A tryptophan on a loop is the most distinctive residue of this site on the target, a DUF4174 domain-containing protein from Phaeodactylibacter sp. The site also takes in a helix that begins with a hydrophobic proline and methionine and continues into a run of charged side chains. The binder is a 73-residue minibinder. Every structure and every effect on binding described here comes from computation, with nothing measured.

Target sequence: MKKYILFFSSLIMIKFVTAQNMESHLWQDRVILLFTASRQQANFQKQLLILTENPEEVTDRNLAVYTILPDGGQQPDGNALPATQAQAFYSTYGITPGIGFTFVLIGKDGTEKIRKDQPVSAGELFSLIDSMPMRKAEMKKAGRREKKKN

Starting binder sequence: SRERARRALLRLLEFSPNGELGRSMRRYIRRLDERGELDPLDFFDYAAAWLAEQGVPEAAYAEVRAEFEEAMR

Structure prediction before any mutation:
């Protein structure tokens, strides 16, 4: 009885920690979660390069990038991701720590859009996002603002 | 009027099949409005696009869209 109560309480706390991280992004950012066994993992390094080589495209689509390792990671602002928050991400998304590489894209509504165990190319990533009705609405808004400037 | 347009926008969110997500967007819209950053036209289109991603057809809220468009005149 007490063991099950502690187990359920821990699950609720894990969901609360992940919800706090994701709440700041709701309706503002799309989120990329890069789960990696290590910073030296080949697929992680490839994915990171794809993102860092396309900074304007990443910014234009409001992409916030988390790096998640078994014992921590990096937040989108460059600050360290605490180990407890990293554990919450692994548990919430059902990913086993310390194994390989997983890419997850979270939409602005907080729902998972894609999940891959391989790097996602710039073309695939940006085409997928640009096909979404919310992205199309954002691009229309940008076109209206550009015409107002003229 | 701006108030009628804002009410129509909030009514639109009632069509969300996930009530928690609909309330989340409503809270976000209220925060923008309090900061003077809410553009009702931009956000109506944005919310409608989100409903399309949720599988809600435009026909479901046609009356709300018509009310919004009249309020924006």
């Amino acid at each position: 009885m007490k063991k099950y109560i502690l187990f359920f309480s821990s699950l609720i706390m894990i969901k609360f920690v992940t919800a706090q991280n994701m709440e700041s992004h709701l309706w503002q950012d799309r989120v990329i979660l890069l789960f990696t066994a290590s910073r030296q993992q080949a697929n992680f390094q490839k994915q990171l390069l794809i993102l860092t080589e396309n900074p304007e495209e990443v910014t234009d689509r409001n992409l916030a990038v988390y790096t998640i390792l078994p014992d921590g990671g990096q937040q989108p602002d460059g600050n360290a991701l605490p180990a407890t928050q990293a554990q919450a991400f692994y548990s919430t998304y059902g990913i086993t720590p310390g194994i390989g590489f997983t890419f997850v894209l979270i939409g602005k509504d907080g729902t998972e859009k894609i999940r891959k165990d391989q790097p996602v190319s710039a073309g695939e990533l940006f085409s997928l996002i640009d096909s979404m009705p919310m992205r199309k609405a954002e691009m229309k808004k940008a076109g209206r603002r550009e015409k107002k400037k003229n | 009027s701006r108030e009628r347009a804002r009410r129509a926008l909030l009514r639109l969110l009632e069509f969300s099949p996930n009530g928690e997500l609909g309330r989340s967007m409503r809270r976000y819209i209220r925060r923008l409005d309090e900061r003077g950053e809410l553009d009702p036209l931009d956000f109506f289109d944005y919310a409608a696009a989100w409903l399309a991603e949720q599988g809600v057809p435009e026909a479901a809220y046609a009356e709300v869209r018509a009310e919004f468009e009249e309020a924006m005149r």

In the starting design, binder helix 2 gathers S24, M25 and Y28 around that tryptophan, target W27. Binder helix 3 covers the rest of the site. Its D42 and D45 face the target's arginines, while Y46, A49, W50, A52 and E53 lie over target P133 and M134, and Q54 hydrogen-bonds to target D109.

Trial 1 makes D42E+E53M, both in helix 3, and the variant is expected to be a weaker binder than the starting design. The longer acid at binder position 42 pairs with target K141 in place of R144 and R145. Methionine at 53 still covers target P133 and M134, but it lacks the carboxylate that forms a salt bridge with K113 and a hydrogen bond to the M134 backbone. Binder Y46 also loses its hydrogen bond to target E138. Either mutation could be responsible.

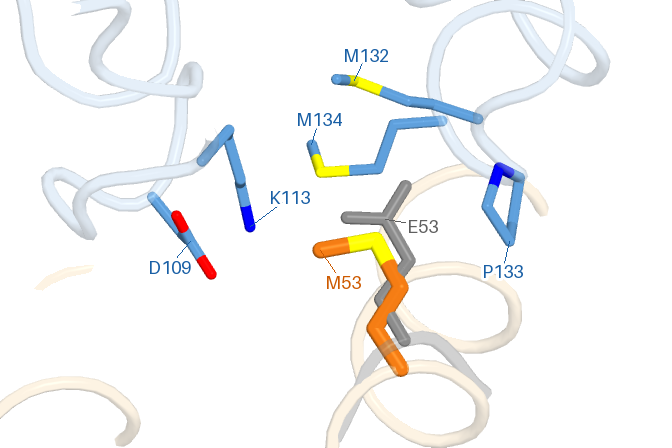
E53M beside target K113, P133 and M134, with the old side chain in gray, the new one in orange and target residues in blue. In every panel, a dashed line is a polar contact in that particular model; the text counts only contacts that most of the models share.

Trial 2, A49E+E53Q, comes out far behind in the prediction. The binder can no longer be placed reliably, so there are no new contacts to read. Binder A49 normally rests on target P133 and M134, a nonpolar surface that probably suits a larger, charged residue poorly. Glutamine at 53 also removes the charge that pairs with target K113.

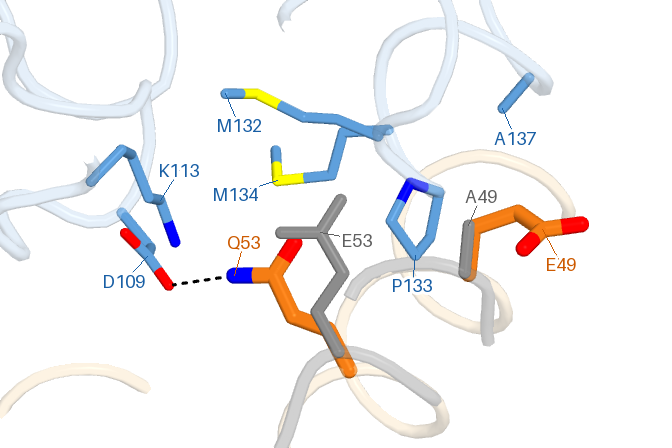
A49E and E53Q with target K113, P133, M134 and A137.

In trial 3, A49Y+E53L+Q54L is expected to reduce affinity sharply, and no dependable binding mode emerges. Leucines cannot make the polar links from binder E53 to target K113 or from binder Q54 to target D109, and a tyrosine at 49 may crowd target P133 and M134. These possible costs cannot be separated.

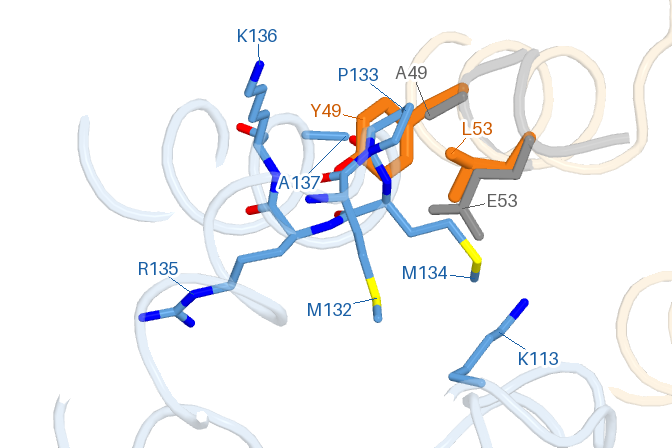
A49Y and E53L, superimposed on the earlier design's pose, near target K113, P133, M134 and A137.

Trial 4 tests D39Y alone, and the modelled interface deteriorates badly. Binder D39 sits in the loop before helix 3 and has no consistent contact with the target in the starting design, yet the variant's placement becomes uncertain. The contacts do not explain this. An acid here might help start the helix or complement the target's nearby positive charge.

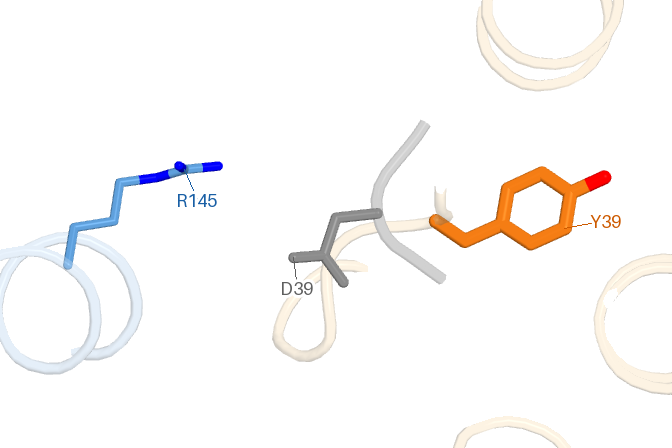
D39Y, overlaid on the earlier design's pose, with target R145.

With E53A in trial 5, the design comes out behind in the prediction. Alanine only grazes target P133, giving up the salt bridge to K113 and both the packing and the backbone hydrogen bond at M134. Binder L21 gains contact with target W27, but binder A52 leaves P133 and Y46 loses its bond to target E138. This single mutation shows that the glutamate contributes, probably through both its charge and its reach.

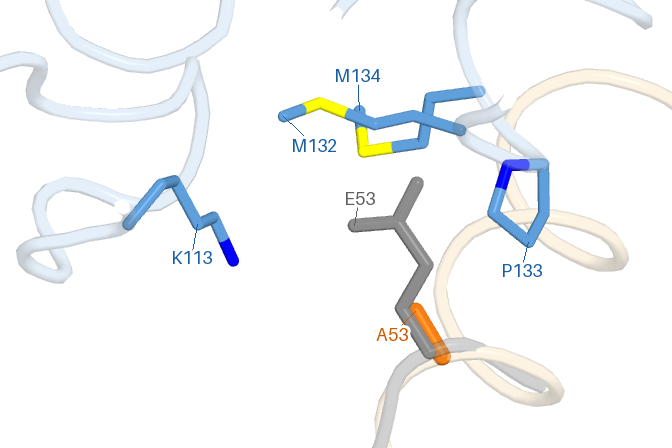
E53A with target K113, M132, P133 and M134.

Trial 6 introduces L41R+A49G in helix 3, which is expected to enhance affinity. Binder L41 only brushes target R144, whereas the longer arginine lies against it despite their like charges. Glycine at 49 makes less contact with target P133 and M134 than alanine does, but removing the methyl may let the helix settle differently. Consistent with that, binder Y46 trades its hydrogen bond to target E138 for one to the W27 backbone and reaches K108, while binder L21 meets W27. Neither mutation is tested alone, and both are carried forward in the running best.

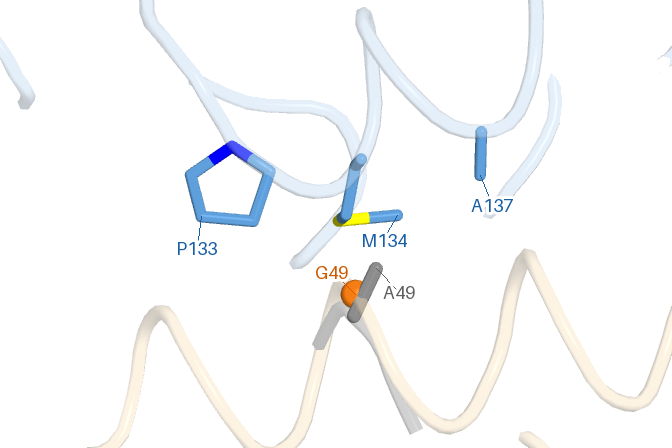
A49G with target P133, M134 and A137.

Trial 7 places M25K in helix 2, and the result is expected to be a much weaker binder than the running best. Lysine lies against target W27 as methionine does. However, binder S24 loses its packing against that residue, and binder Y46 loses both its bond to the W27 backbone and its contact with target K108. In this background, the lysine seems to disturb how its neighbours meet the target.

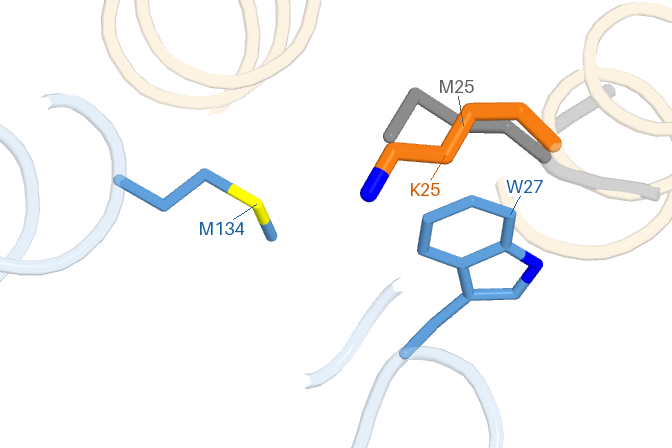
M25K beside target W27 and M134.

In trial 8 the mutation is W50Y, and the modelled interface improves. Tyrosine keeps this helix 3 position in contact with target W27, D109 and M134. The tryptophan's hydrogen bond to D109 goes, while binder Q54 regains the bond to D109 that it has in the starting design. The smaller ring may fit more easily between the target's loops and helix. Y50 joins R41 and G49 in the running best.

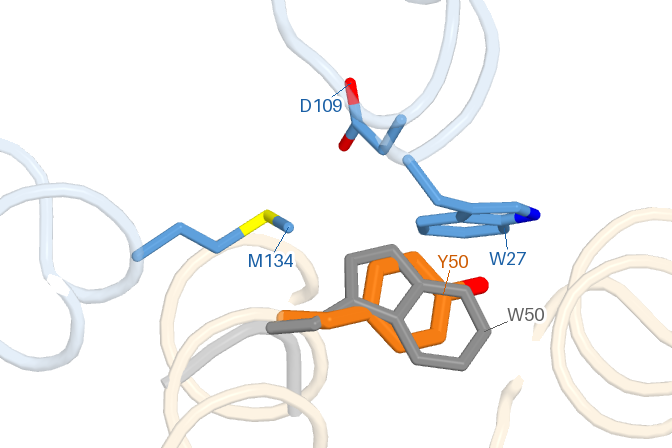
W50Y among target W27, D109 and M134.

Trial 9, S24T+M25K, is expected to reduce affinity greatly. Binder S24 both touches and hydrogen-bonds to target W27, whereas threonine does neither and only skims target E23. K25 stays on W27, but the surrounding contacts rearrange: binder L13 and F43 now meet the tryptophan, L21 leaves it, and Y28 and R41 lose target Q28 and R144 respectively. This suggests that the binder shifts as a whole.

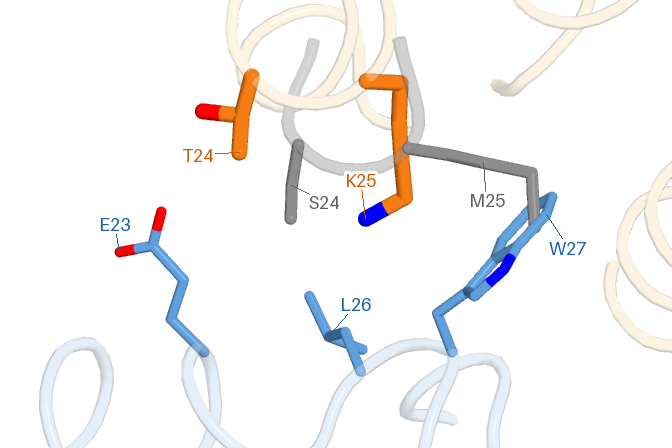
S24T and M25K with target E23, L26 and W27, the old binder superimposed on the new pose.

Trial 10 combines M25K+F43N+Y46F and comes out ahead in the prediction. Binder K25 keeps the contact with target W27, and position 43 has no lasting target contact as either residue. The visible change is at binder 46. Without its hydroxyl, the ring leaves target W27, K108 and M134 and lies along the target helix at A137, E138 and K141. Lysine at 25 may be tolerable once position 46 no longer relies on the contacts lost in trial 7, though no single mutation can be credited. All three enter the running best.

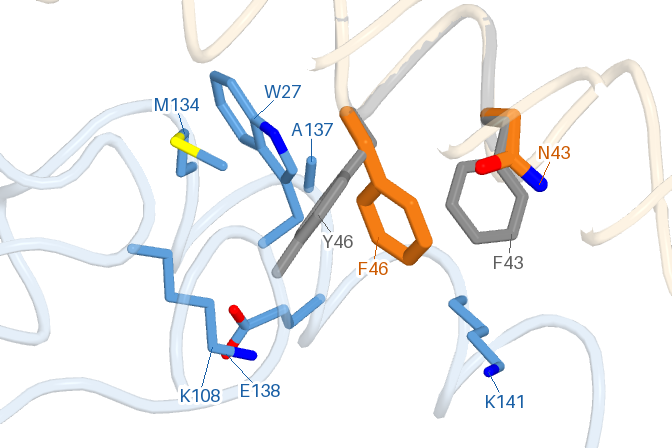
Y46F and F43N with target W27, K108, M134, A137, E138 and K141.

With G49I+A52Y in trial 11, the modelled interface deteriorates severely, and the binder has no well-defined position on the target. In the running best, binder G49 sits lightly over target P133 and M134, and A52 rests on P133. A branched side chain and an aromatic ring probably need more room than this close approach allows.

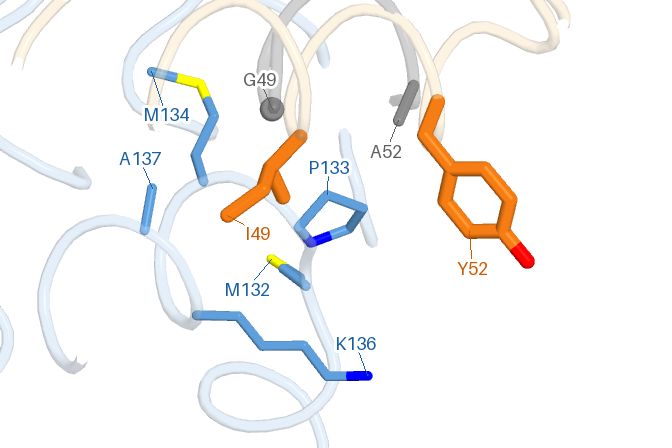
G49I and A52Y, placed on the earlier design's pose, with target P133, M134, K136 and A137.

Trial 12 makes D42N+E53L, giving what is expected to be a far weaker binder. No trustworthy complex is obtained. Each mutation removes an acid from helix 3: binder D42 pairs with target R144 and R145 at one end, and binder E53 with target K113 at the other. Neutralizing them together plausibly loosens both ends.

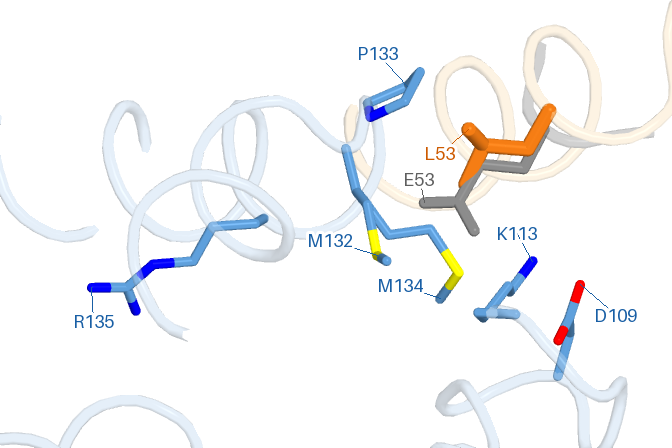
E53L, overlaid on the earlier design's pose, near target D109, K113, P133 and M134.

In trial 13, F46R+E53M falls far behind in the prediction, again with an unresolved binding mode. Arginine at binder 46 would replace a ring lying along target A137, E138 and K141 with a flexible, charged side chain close to a largely basic stretch. Methionine at 53 cannot keep the salt bridge to target K113, as trial 1 shows.

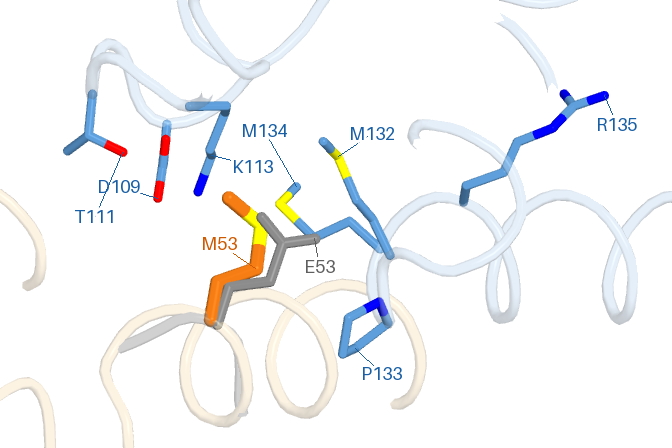
E53M on the earlier design's pose, with target D109, K113, P133 and M134.

Trial 14, F46L+Y50H+A52S, is expected to reduce affinity. Most contacts survive: binder H50 still meets target W27, D109 and M134, and S52 still meets P133. Leucine at 46 keeps target A137 and E138 but not K141, and binder L21 comes off W27. Smaller or more polar side chains may simply cover the same surface less well.

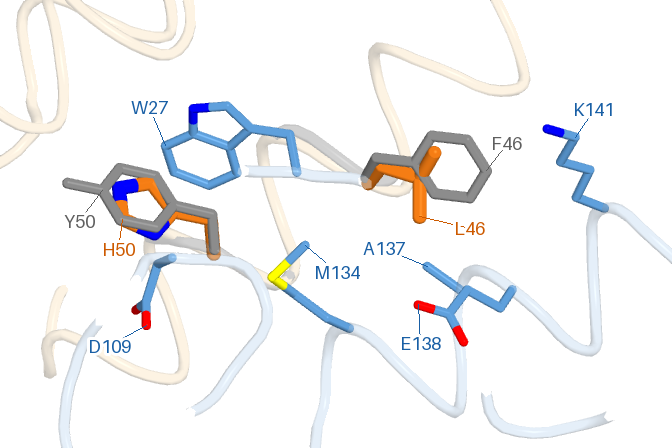
F46L and Y50H with target W27, D109, M134, A137, E138 and K141.

Trial 15 changes helix 2 with K25V+Y28M, and the modelled interface deteriorates greatly. The variant cannot be positioned with any certainty. Binder K25 and Y28 both lie against target W27, and Y28 also reaches Q28. Shortening one and removing the other's ring may leave the tryptophan poorly enclosed, and valine is also less favorable in a helix.

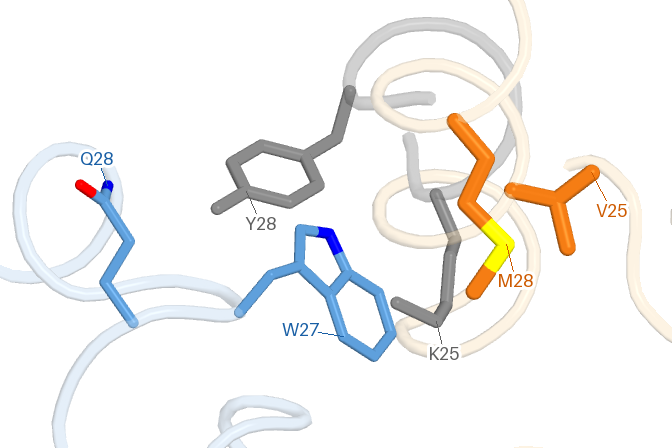
K25V and Y28M, superimposed on the earlier design's pose, with target W27 and Q28.

In trial 16, Y28L+Y50H comes out about level in the prediction. Leucine at binder 28 keeps target W27 but loses Q28, while histidine at 50 keeps the tyrosine's contacts and adds a hydrogen bond to target D109. Binder L21 gains target L26 and D109, binder F46 exchanges A137 for K108, and binder S24 loses its packing with W27. Gains and losses appear to cancel, so a ring at 28 is not essential here. The running best is unchanged.

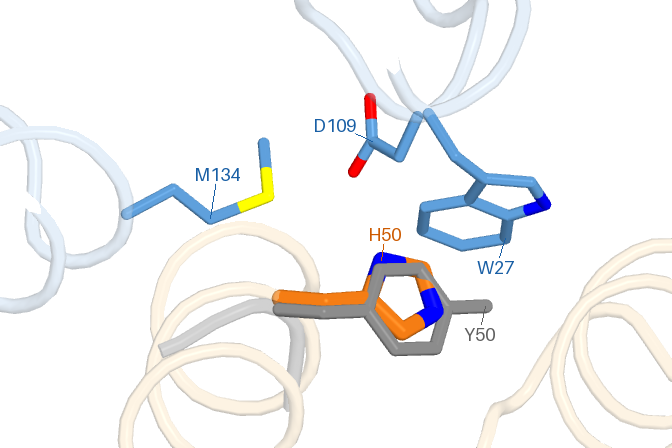
Y50H with target W27, D109 and M134.

Trial 17 applies K25V+D45E+A52V, and the variant is expected to be a weaker binder. The valines keep their respective contacts with target W27 and P133. Binder D45 forms salt bridges with target K140 and R144, whereas glutamate makes only glancing contact with A137 and R144, suggesting that length matters as well as charge. Binder F46 moves from target A137 and E138 toward W27 and M134, and binder D39 picks up a salt bridge to target K148, apparently without making up the difference.

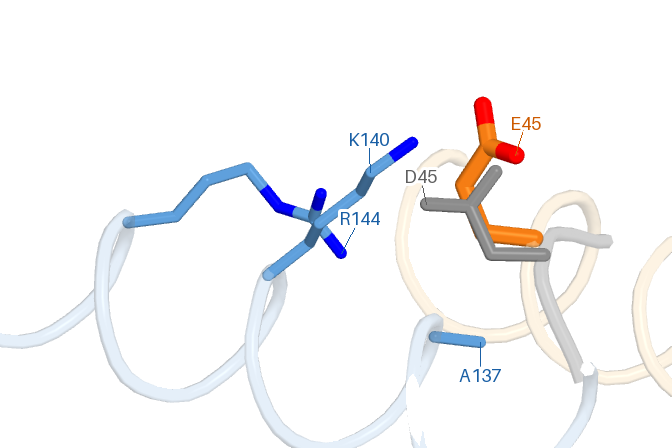
D45E with target A137, K140 and R144.

Trial 18, Y28F+G49L+E53Q, is expected to reduce affinity steeply, and it yields no reliable arrangement of the two proteins. Phenylalanine preserves the ring that faces target W27, so the helix 3 mutations are the likelier causes. As in trials 2 and 3, they add bulk over target P133 and M134 and remove the charge facing K113.

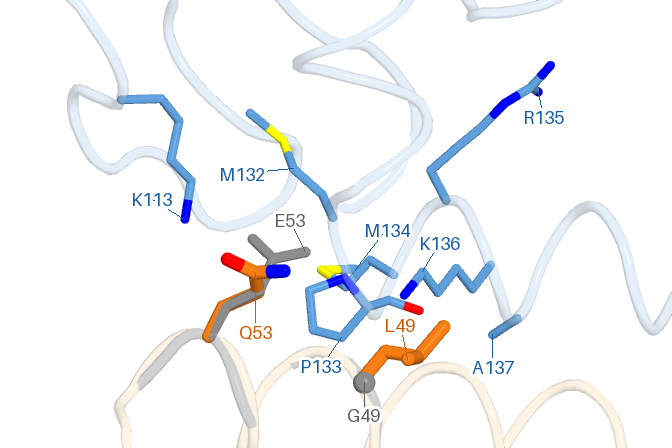
G49L and E53Q, overlaid on the earlier design's pose, with target K113, P133, M134 and A137.

With L21T+Y50H+E53Y in trial 19, the design comes out far behind in the prediction, and its placement is doubtful. Threonine offers target W27 less nonpolar surface than binder L21 does, and tyrosine at 53 cannot form the salt bridge to target K113. Since H50 is tolerated in trial 16, suspicion falls mainly on the other two mutations.

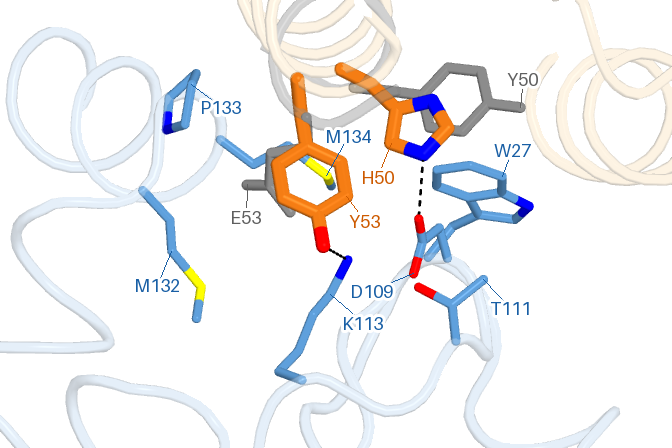
Y50H and E53Y with target W27, D109, K113, P133 and M134.

The best design overall is that of trial 10. It carries M25K+L41R+F43N+Y46F+A49G+W50Y, comes out far ahead of the starting design in the prediction, and has a confidently modelled interface.

Final binder sequence: SRERARRALLRLLEFSPNGELGRSKRRYIRRLDERGELDPRDNFDFAAGYLAEQGVPEAAYAEVRAEFEEAMR

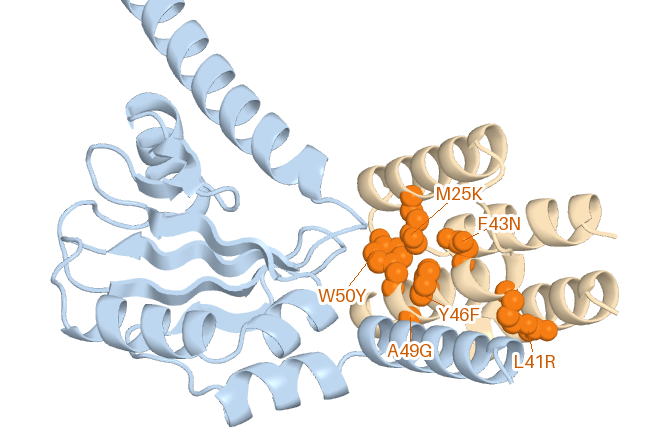
The whole final complex, with the target in pale blue, the binder in pale orange and the side chains that differ from the start as orange spheres.

The predictions favor a binder that surrounds target W27 with nonpolar surface and gives it a hydrogen bond. Binder L21, K25, Y28 and Y50 provide the surface, and the small S24 provides the bond. Tyrosine does better than tryptophan at 50, where it also spans target D109 and M134, with binder Q54 bonding to D109. Leucine at 28 and histidine at 50 are tolerated together. Lysine at 25 depends on context, coming out ahead only alongside N43 and F46.

Along the target helix, the predictions favor small residues at binder 49 and 52, over target P133 and M134, then phenylalanine at 46 against A137, E138 and K141, and the long R41 against R144. Acids hold both ends. In the final model, binder D39, D42 and D45 pair with the basic stretch of target K140, R144 and R145, while binder E53 engages target K113 and the M134 backbone despite lying near the like charge of D109.

The changes to avoid are replacing E53, enlarging position 49 beyond alanine, and altering the aspartates at 39, 42 and 45. Every variant that does so is predicted to bind more weakly, although only E53A and D39Y show this in isolation.